Biochemist: How does this nanobody sit on its target, a Nocardia protein with an Activator of Hsp90 ATPase homologue 1/2-like C-terminal domain?

Target: MPTPTGAITPTPDGRDLVITRSLGLPIEEVWARLTDPHLTAGWYGTWEGEAGTGNSIRVQLRFEEGEPWTGMNIDECTPPIHLALSSTDQIGVWRLEVTLLDTGAATEVRLVHHLTSEYQLAEIPQIGPGWEYYADMFVAACTHTERPDFADYYPAMSGYYAQRAS

Starting design: AVQLQASGGGFVQPGGSLRLSCAASGFTSEIAVMGWFRQAPGKEREFVSYIDRAVDITYYEDSVKGRFTISRDNSKNTVYLQMNSLRAEDTATYYCAARDRKGSRFFLSLYWGQGTQVTVSS

Predicted starting complex, target first:
Amino acid sequence: MPTPTGAITPTPDGRDLVITRSLGLPIEEVWARLTDPHLTAGWYGTWEGEAGTGNSIRVQLRFEEGEPWTGMNIDECTPPIHLALSSTDQIGVWRLEVTLLDTGAATEVRLVHHLTSEYQLAEIPQIGPGWEYYADMFVAACTHTERPDFADYYPAMSGYYAQRAS
Amino acid sequence: AVQLQASGGGFVQPGGSLRLSCAASGFTSEIAVMGWFRQAPGKEREFVSYIDRAVDITYYEDSVKGRFTISRDNSKNTVYLQMNSLRAEDTATYYCAARDRKGSRFFLSLYWGQGTQVTVSS
């Protein structure tokens, strides 16, 4: 049974959800798994469009019901260490950052979701388990191990996140 | 097919009350979350209130706390919004929304109902 790991920290505009994982792989290999559309298909979804800072892409959310396509902006991309993405829907802007750090023995992956809308803040008990799931999907893809089962994350981890969101 | 049917809107004077209801049908699994959003003309849709039975918590946006009360009848898959002490700025189309237990894993997908108009005017 997976255990929740994320932190919720206050910011001037809302809160940050922060999840960290460590992988015994070279930083370039972890970066490829994060960014190559053939590889992202295995844990998140493939994507189409032009890479690089300032461009917009379309991502297929392959592990969501209906496998819908959504637009994302690449707000900043500095290979192999930093990726910032944003997406806008009817009720807010989703702002995501991923930072990789080569620690010598491993690559540390730090995911930050900047939660700035009232709806996103109310949804921390769902968003947290969702990111725990996708973080573990990413680790499984990197290590060629069995994929996590979402039923082990939601609603099981919702209490952990609800407590930290209060 | 999933349907959310909102009702109970109308015209009311400032300080008055209305009770909105939203009945859900067509879900194949337990409905975990039900709630309300509103949209005034020319403005973005905004969160109002939300009940999450997975963690047994209710949420309210700040401007409605103390005036609005959300409740849910699980036997009827129906959510209610009791709106008291209504103000002109509460005028909007009110939309109900729901998510089942399977839910979006990453991107939050809500099923949306048809809106019901609430107008607060002297």

Structural biologist: Its CDR3 reaches among the target's aromatic side chains, while CDR2 and the framework rest against the helix around target Ala122. All structures and outcomes here are computed, not measured. Numbering is sequential along each chain.

Biochemist: Binder Arg101 in CDR3 grazes target Tyr154 and Pro155. Does R101S improve binding?

Structural biologist: No, it's predicted to be roughly neutral, so arginine stays. Serine brushes target Phe150 and Tyr154, suggesting the charge is dispensable.

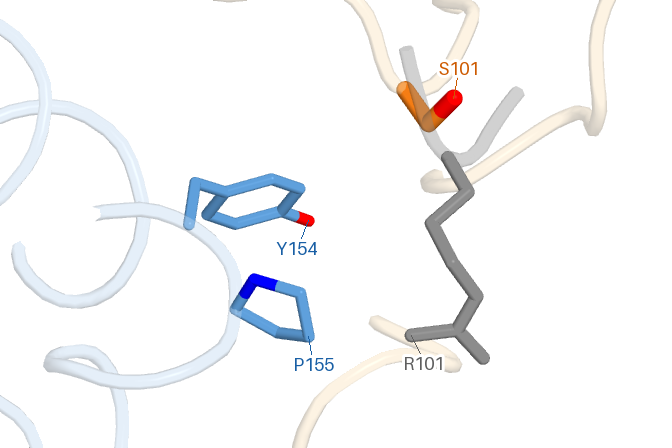
R101S, with the old side chain gray, the new orange, and target Tyr154 and Pro155 blue. Here and below, any dashes link polar atoms that lie close in one sampled model; the description keeps to bonds found in a majority of the models.

Biochemist: Binder Phe107 in CDR3 lies against target Trp94. Would F107G leave binding unaffected?

Structural biologist: Yes, essentially, in the prediction, so phenylalanine stays. Glycine's backbone hydrogen-bonds to target Tyr119, perhaps offsetting the lost ring.

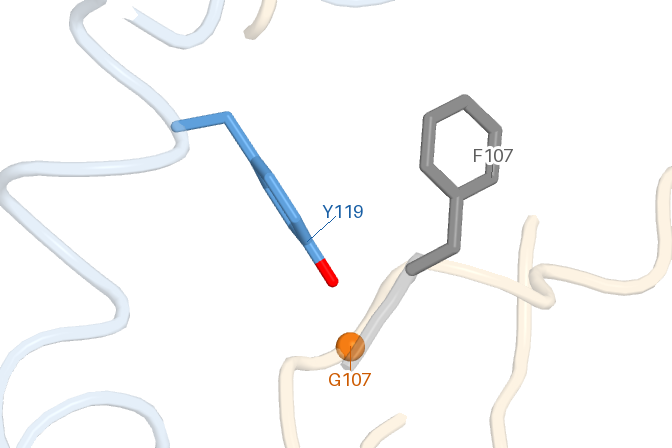
F107G near target Tyr119, with the old binder overlaid on the new pose.

Biochemist: Binder Leu110 in CDR3 meets target Tyr119. Does L110F hurt or help?

Structural biologist: It hurts predicted binding. The ring may be too bulky, but the pose is too uncertain to tell.

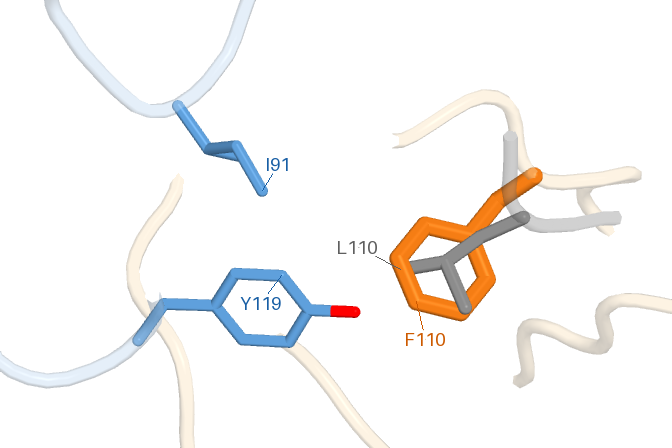
L110F near target Ile91 and Tyr119.

Biochemist: Binder Ala54 in CDR2 just reaches target Tyr154 and Pro155. Does A54V reduce the hold?

Structural biologist: No, the modelled hold becomes firmer, making this the best design so far. Valine settles against target Pro155, probably burying more nonpolar surface.

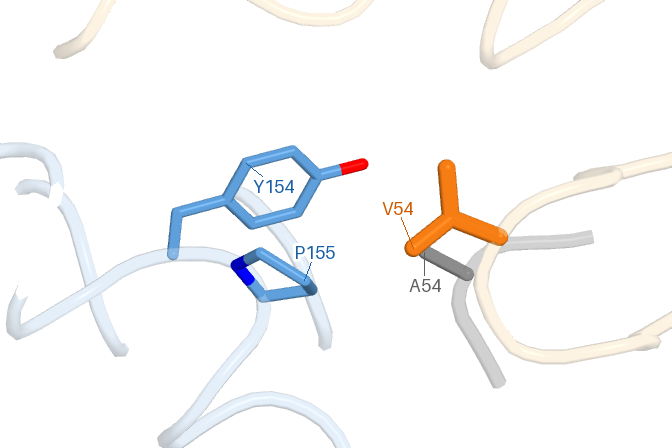
A54V beside target Tyr154 and Pro155.

Biochemist: I only have budget for variants that improve binding. Does R101P, replacing the arginine skimming those same target residues, qualify?

Structural biologist: It doesn't; predicted binding goes down. Proline makes no lasting contact, and binder Ser104 and Phe106 lose hydrogen bonds to target Glu64. Since serine is tolerated, proline's rigidity probably distorts the loop.

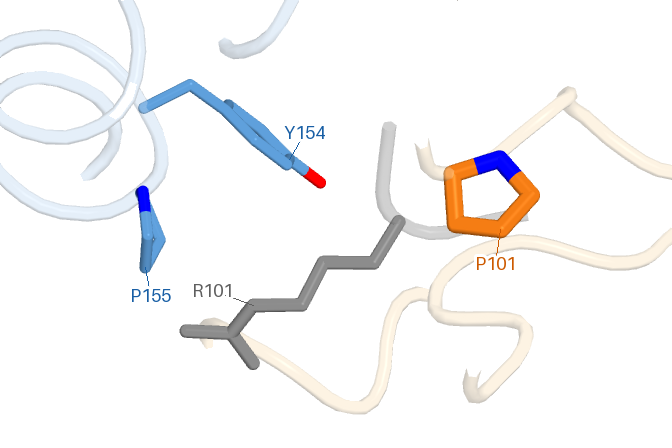
R101P beside target Tyr154 and Pro155.

Biochemist: Binder Arg99 in CDR3 forms a salt bridge with target Glu123 and a hydrogen bond with Gln126. Does R99N improve binding?

Structural biologist: No, it makes predicted binding worse. Both links vanish, probably because asparagine is short and uncharged.

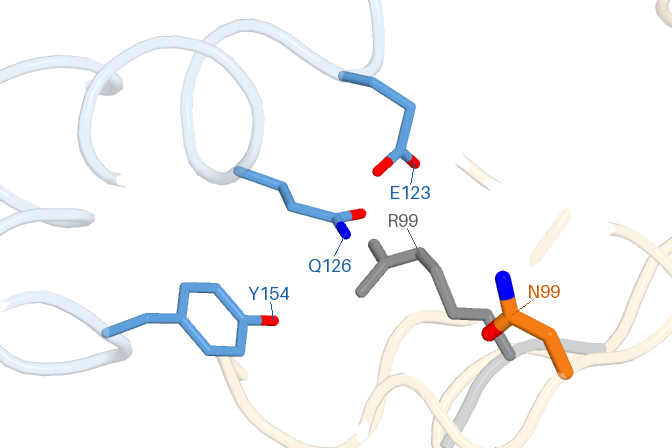
R99N with target Glu123, Gln126 and Tyr154.

Biochemist: Binder Tyr59 in CDR2 hydrogen-bonds to target Glu118 and rests on Ala122. Would Y59I leave binding unaffected?

Structural biologist: No, binding is expected to drop. Isoleucine still meets target Ala122, but the hydrogen bond goes, as does binder Phe47's contact with that alanine. Those losses seem to outweigh new packing elsewhere.

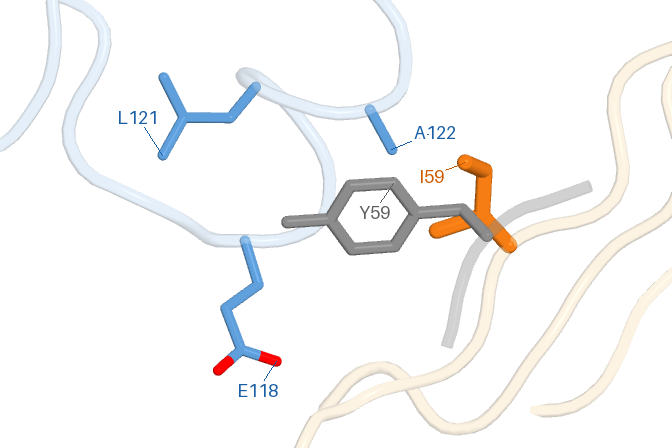
Y59I with target Glu118, Leu121 and Ala122.

Biochemist: Binder Phe107 now touches target Leu61 and Trp94. Does F107T hurt or help?

Structural biologist: Neither, by prediction, so it isn't kept. Threonine only brushes target Leu61 and Glu64. As with glycine, the ring appears optional.

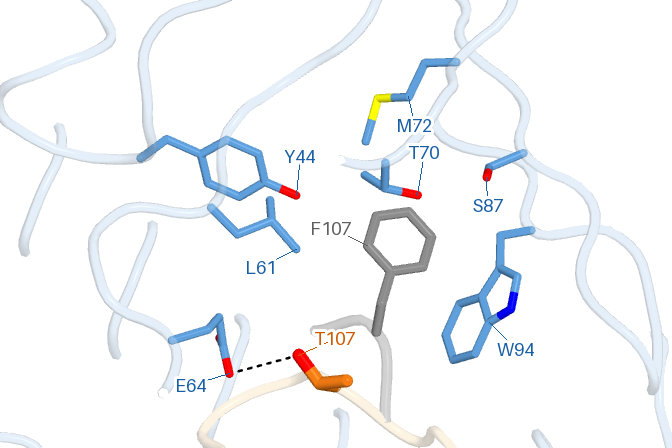
F107T among target Leu61, Glu64 and Trp94.

Biochemist: Binder Asp52 in CDR2 sits near target Glu123, another negative charge. Does D52N reduce the hold?

Structural biologist: No, the computed hold tightens, and this becomes the best design so far. Asparagine scarcely contacts that glutamate, so relief of repulsion is the likely reason.

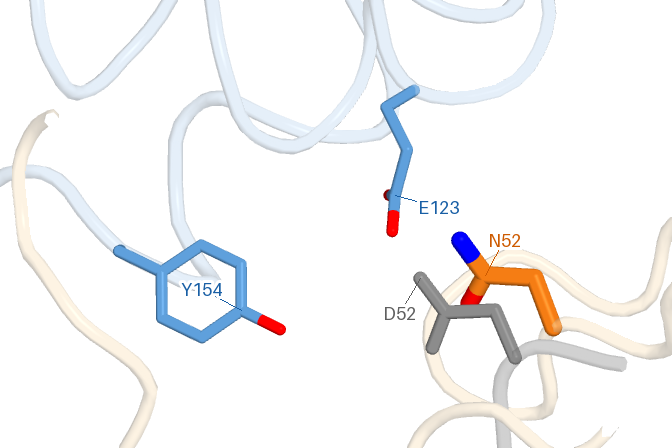
D52N near target Glu123 and Tyr154.

Biochemist: Binder Ile57 in CDR2 has no consistent target contact. Does I57R earn a place in my budget?

Structural biologist: It does; predicted binding goes up, and the change carries forward. Arginine lies against target Ala162 and hydrogen-bonds to its backbone, presumably thanks to its longer reach and polar tip.

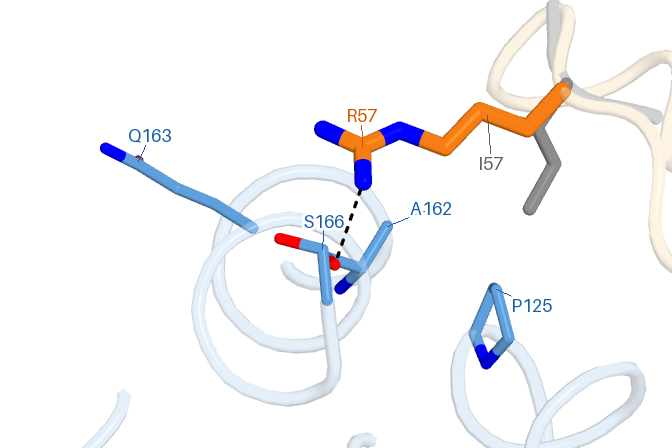
I57R near target Ala162, Gln163 and Ser166.

Biochemist: Binder Phe106 in CDR3 nestles against target Trp131 and Tyr134, its backbone hydrogen-bonded to Glu64. Does F106K improve binding?

Structural biologist: No, modelled binding worsens. Lysine gives up those interactions and lies against target Glu64 and Pro68, perhaps because its charge suits the aromatic pocket poorly.

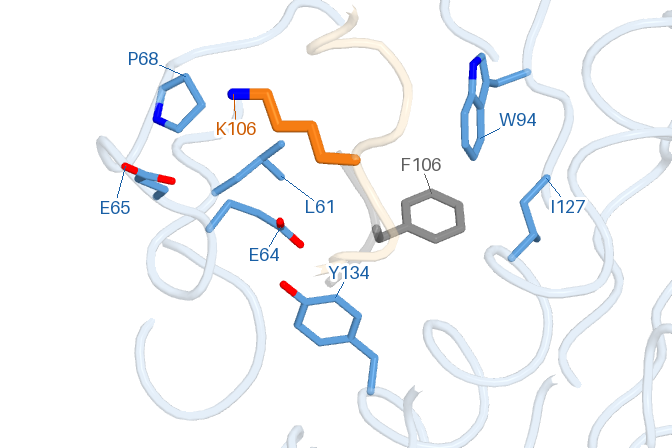
F106K among target Glu64, Pro68 and Tyr134.

Biochemist: Binder Arg105 in CDR3 contacts target Phe63, Tyr133, Tyr134 and Phe150. It hydrogen-bonds to the backbone of target Phe63 and, through its own backbone, to Glu64. Would R105Y leave binding unaffected?

Structural biologist: No, predicted binding drops sharply. Only the bond to target Glu64 survives, suggesting that a rigid ring cannot follow arginine's path.

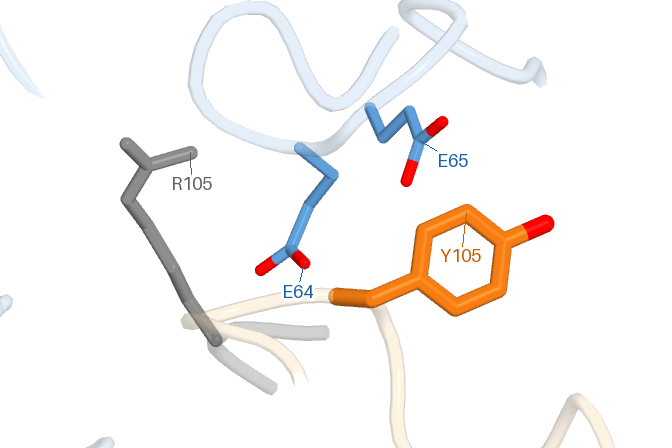
R105Y near target Glu64 and Glu65, with the old binder overlaid on the new pose.

Biochemist: Does R105L, replacing that same arginine among the aromatic rings, hurt or help?

Structural biologist: It hurts predicted binding badly. Leucine touches target Glu64 and Phe150 but makes neither hydrogen bond. The site apparently needs both length and a hydrogen-bonding tip.

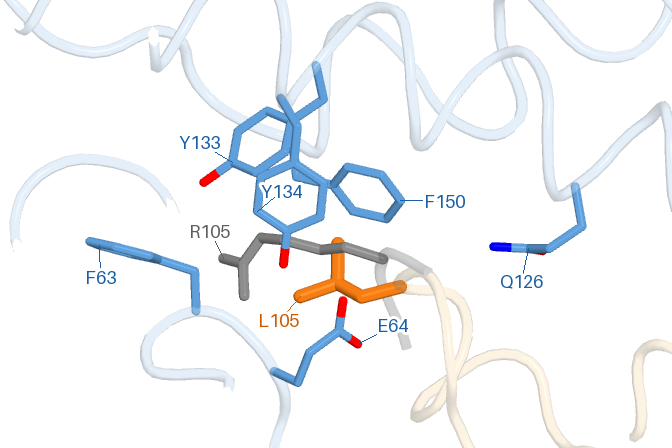
R105L among target Phe63, Glu64, Tyr134 and Phe150.

Biochemist: Back at binder Phe106, against target Trp131 and Tyr134, does F106S reduce the hold?

Structural biologist: No, the modelled hold is about the same, and phenylalanine stays. Unlike lysine, serine keeps both contacts and the backbone bond to target Glu64, so staying seated may matter more than size.

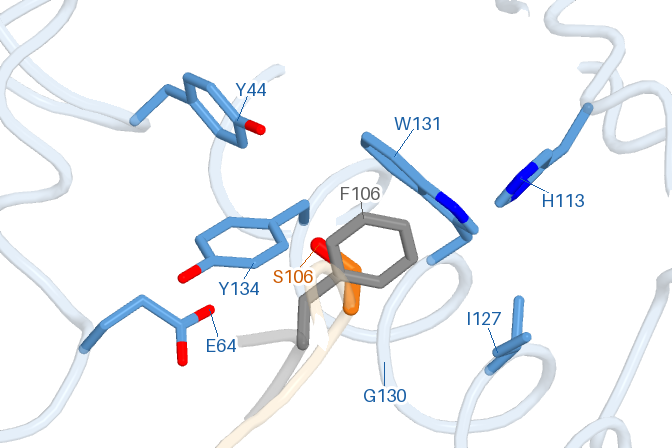
F106S among target Glu64, Trp131 and Tyr134.

Biochemist: Binder Val33 in CDR1 presses against target Glu123. Does V33G qualify for my budget?

Structural biologist: It qualifies; computed binding rises, giving a new best design so far. Glycine hardly touches that glutamate, which now hydrogen-bonds to binder Asn52. Removing valine may make room for this polar partner.

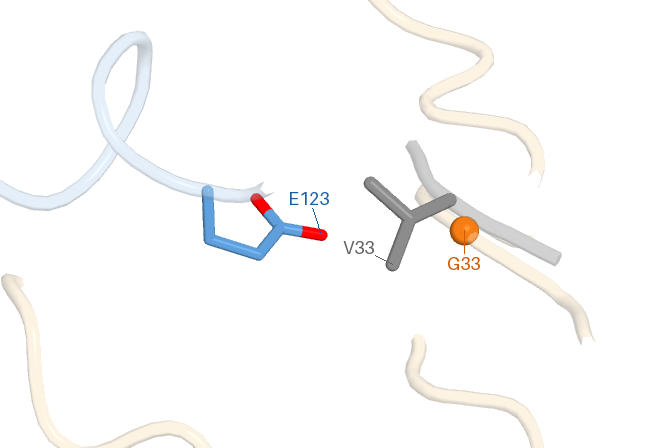
V33G beside target Glu123.

Biochemist: Binder Ala32 in CDR1 lightly touches target Tyr154. Does A32F improve binding?

Structural biologist: No, predicted binding gets worse. The ring does lie against that tyrosine, while binder Leu108 loses contact with target Trp94. With other contacts gained too, the cause is unclear.

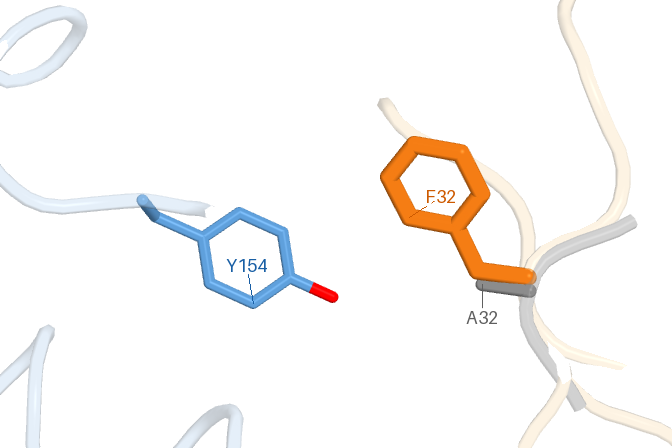
A32F beside target Tyr154.

Biochemist: Which design is best overall?

Structural biologist: The one combining V33G, D52N, A54V and I57R. Its predicted binding is far better than the start's, and its interface is confidently modelled.

Final design: AVQLQASGGGFVQPGGSLRLSCAASGFTSEIAGMGWFRQAPGKEREFVSYINRVVDRTYYEDSVKGRFTISRDNSKNTVYLQMNSLRAEDTATYYCAARDRKGSRFFLSLYWGQGTQVTVSS

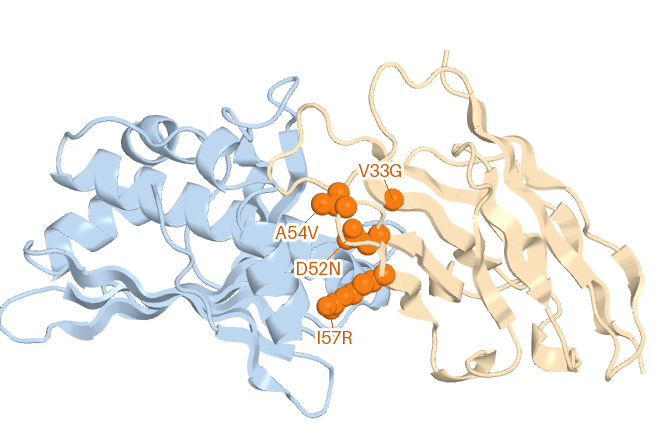
The final complex, with the target pale blue, the binder pale orange, and side chains differing from the start as orange spheres.

Biochemist: So what does this target want from a binder?

Structural biologist: The predictions favor two CDR3 arginines: above all Arg105, among the target's aromatic rings, and Arg99, paired with target Glu123 and Gln126. They also favor keeping binder Tyr59 and Leu110. Binder Phe37, Phe47, Leu108 and Trp112 supply nonpolar packing around target Ile91 and Tyr119, though no variant tests them.

Near target Glu123, they prefer a neutral hydrogen-bonding residue at binder position 52 and glycine at 33. Along CDR2, they favor a modest nonpolar side chain at 54 and a long hydrogen-bond donor at 57. Binder positions 101, 106 and 107 tolerate smaller residues. The predictions argue against negative charge at 52, proline at 101, lysine at 106, and phenylalanine at 32 or 110.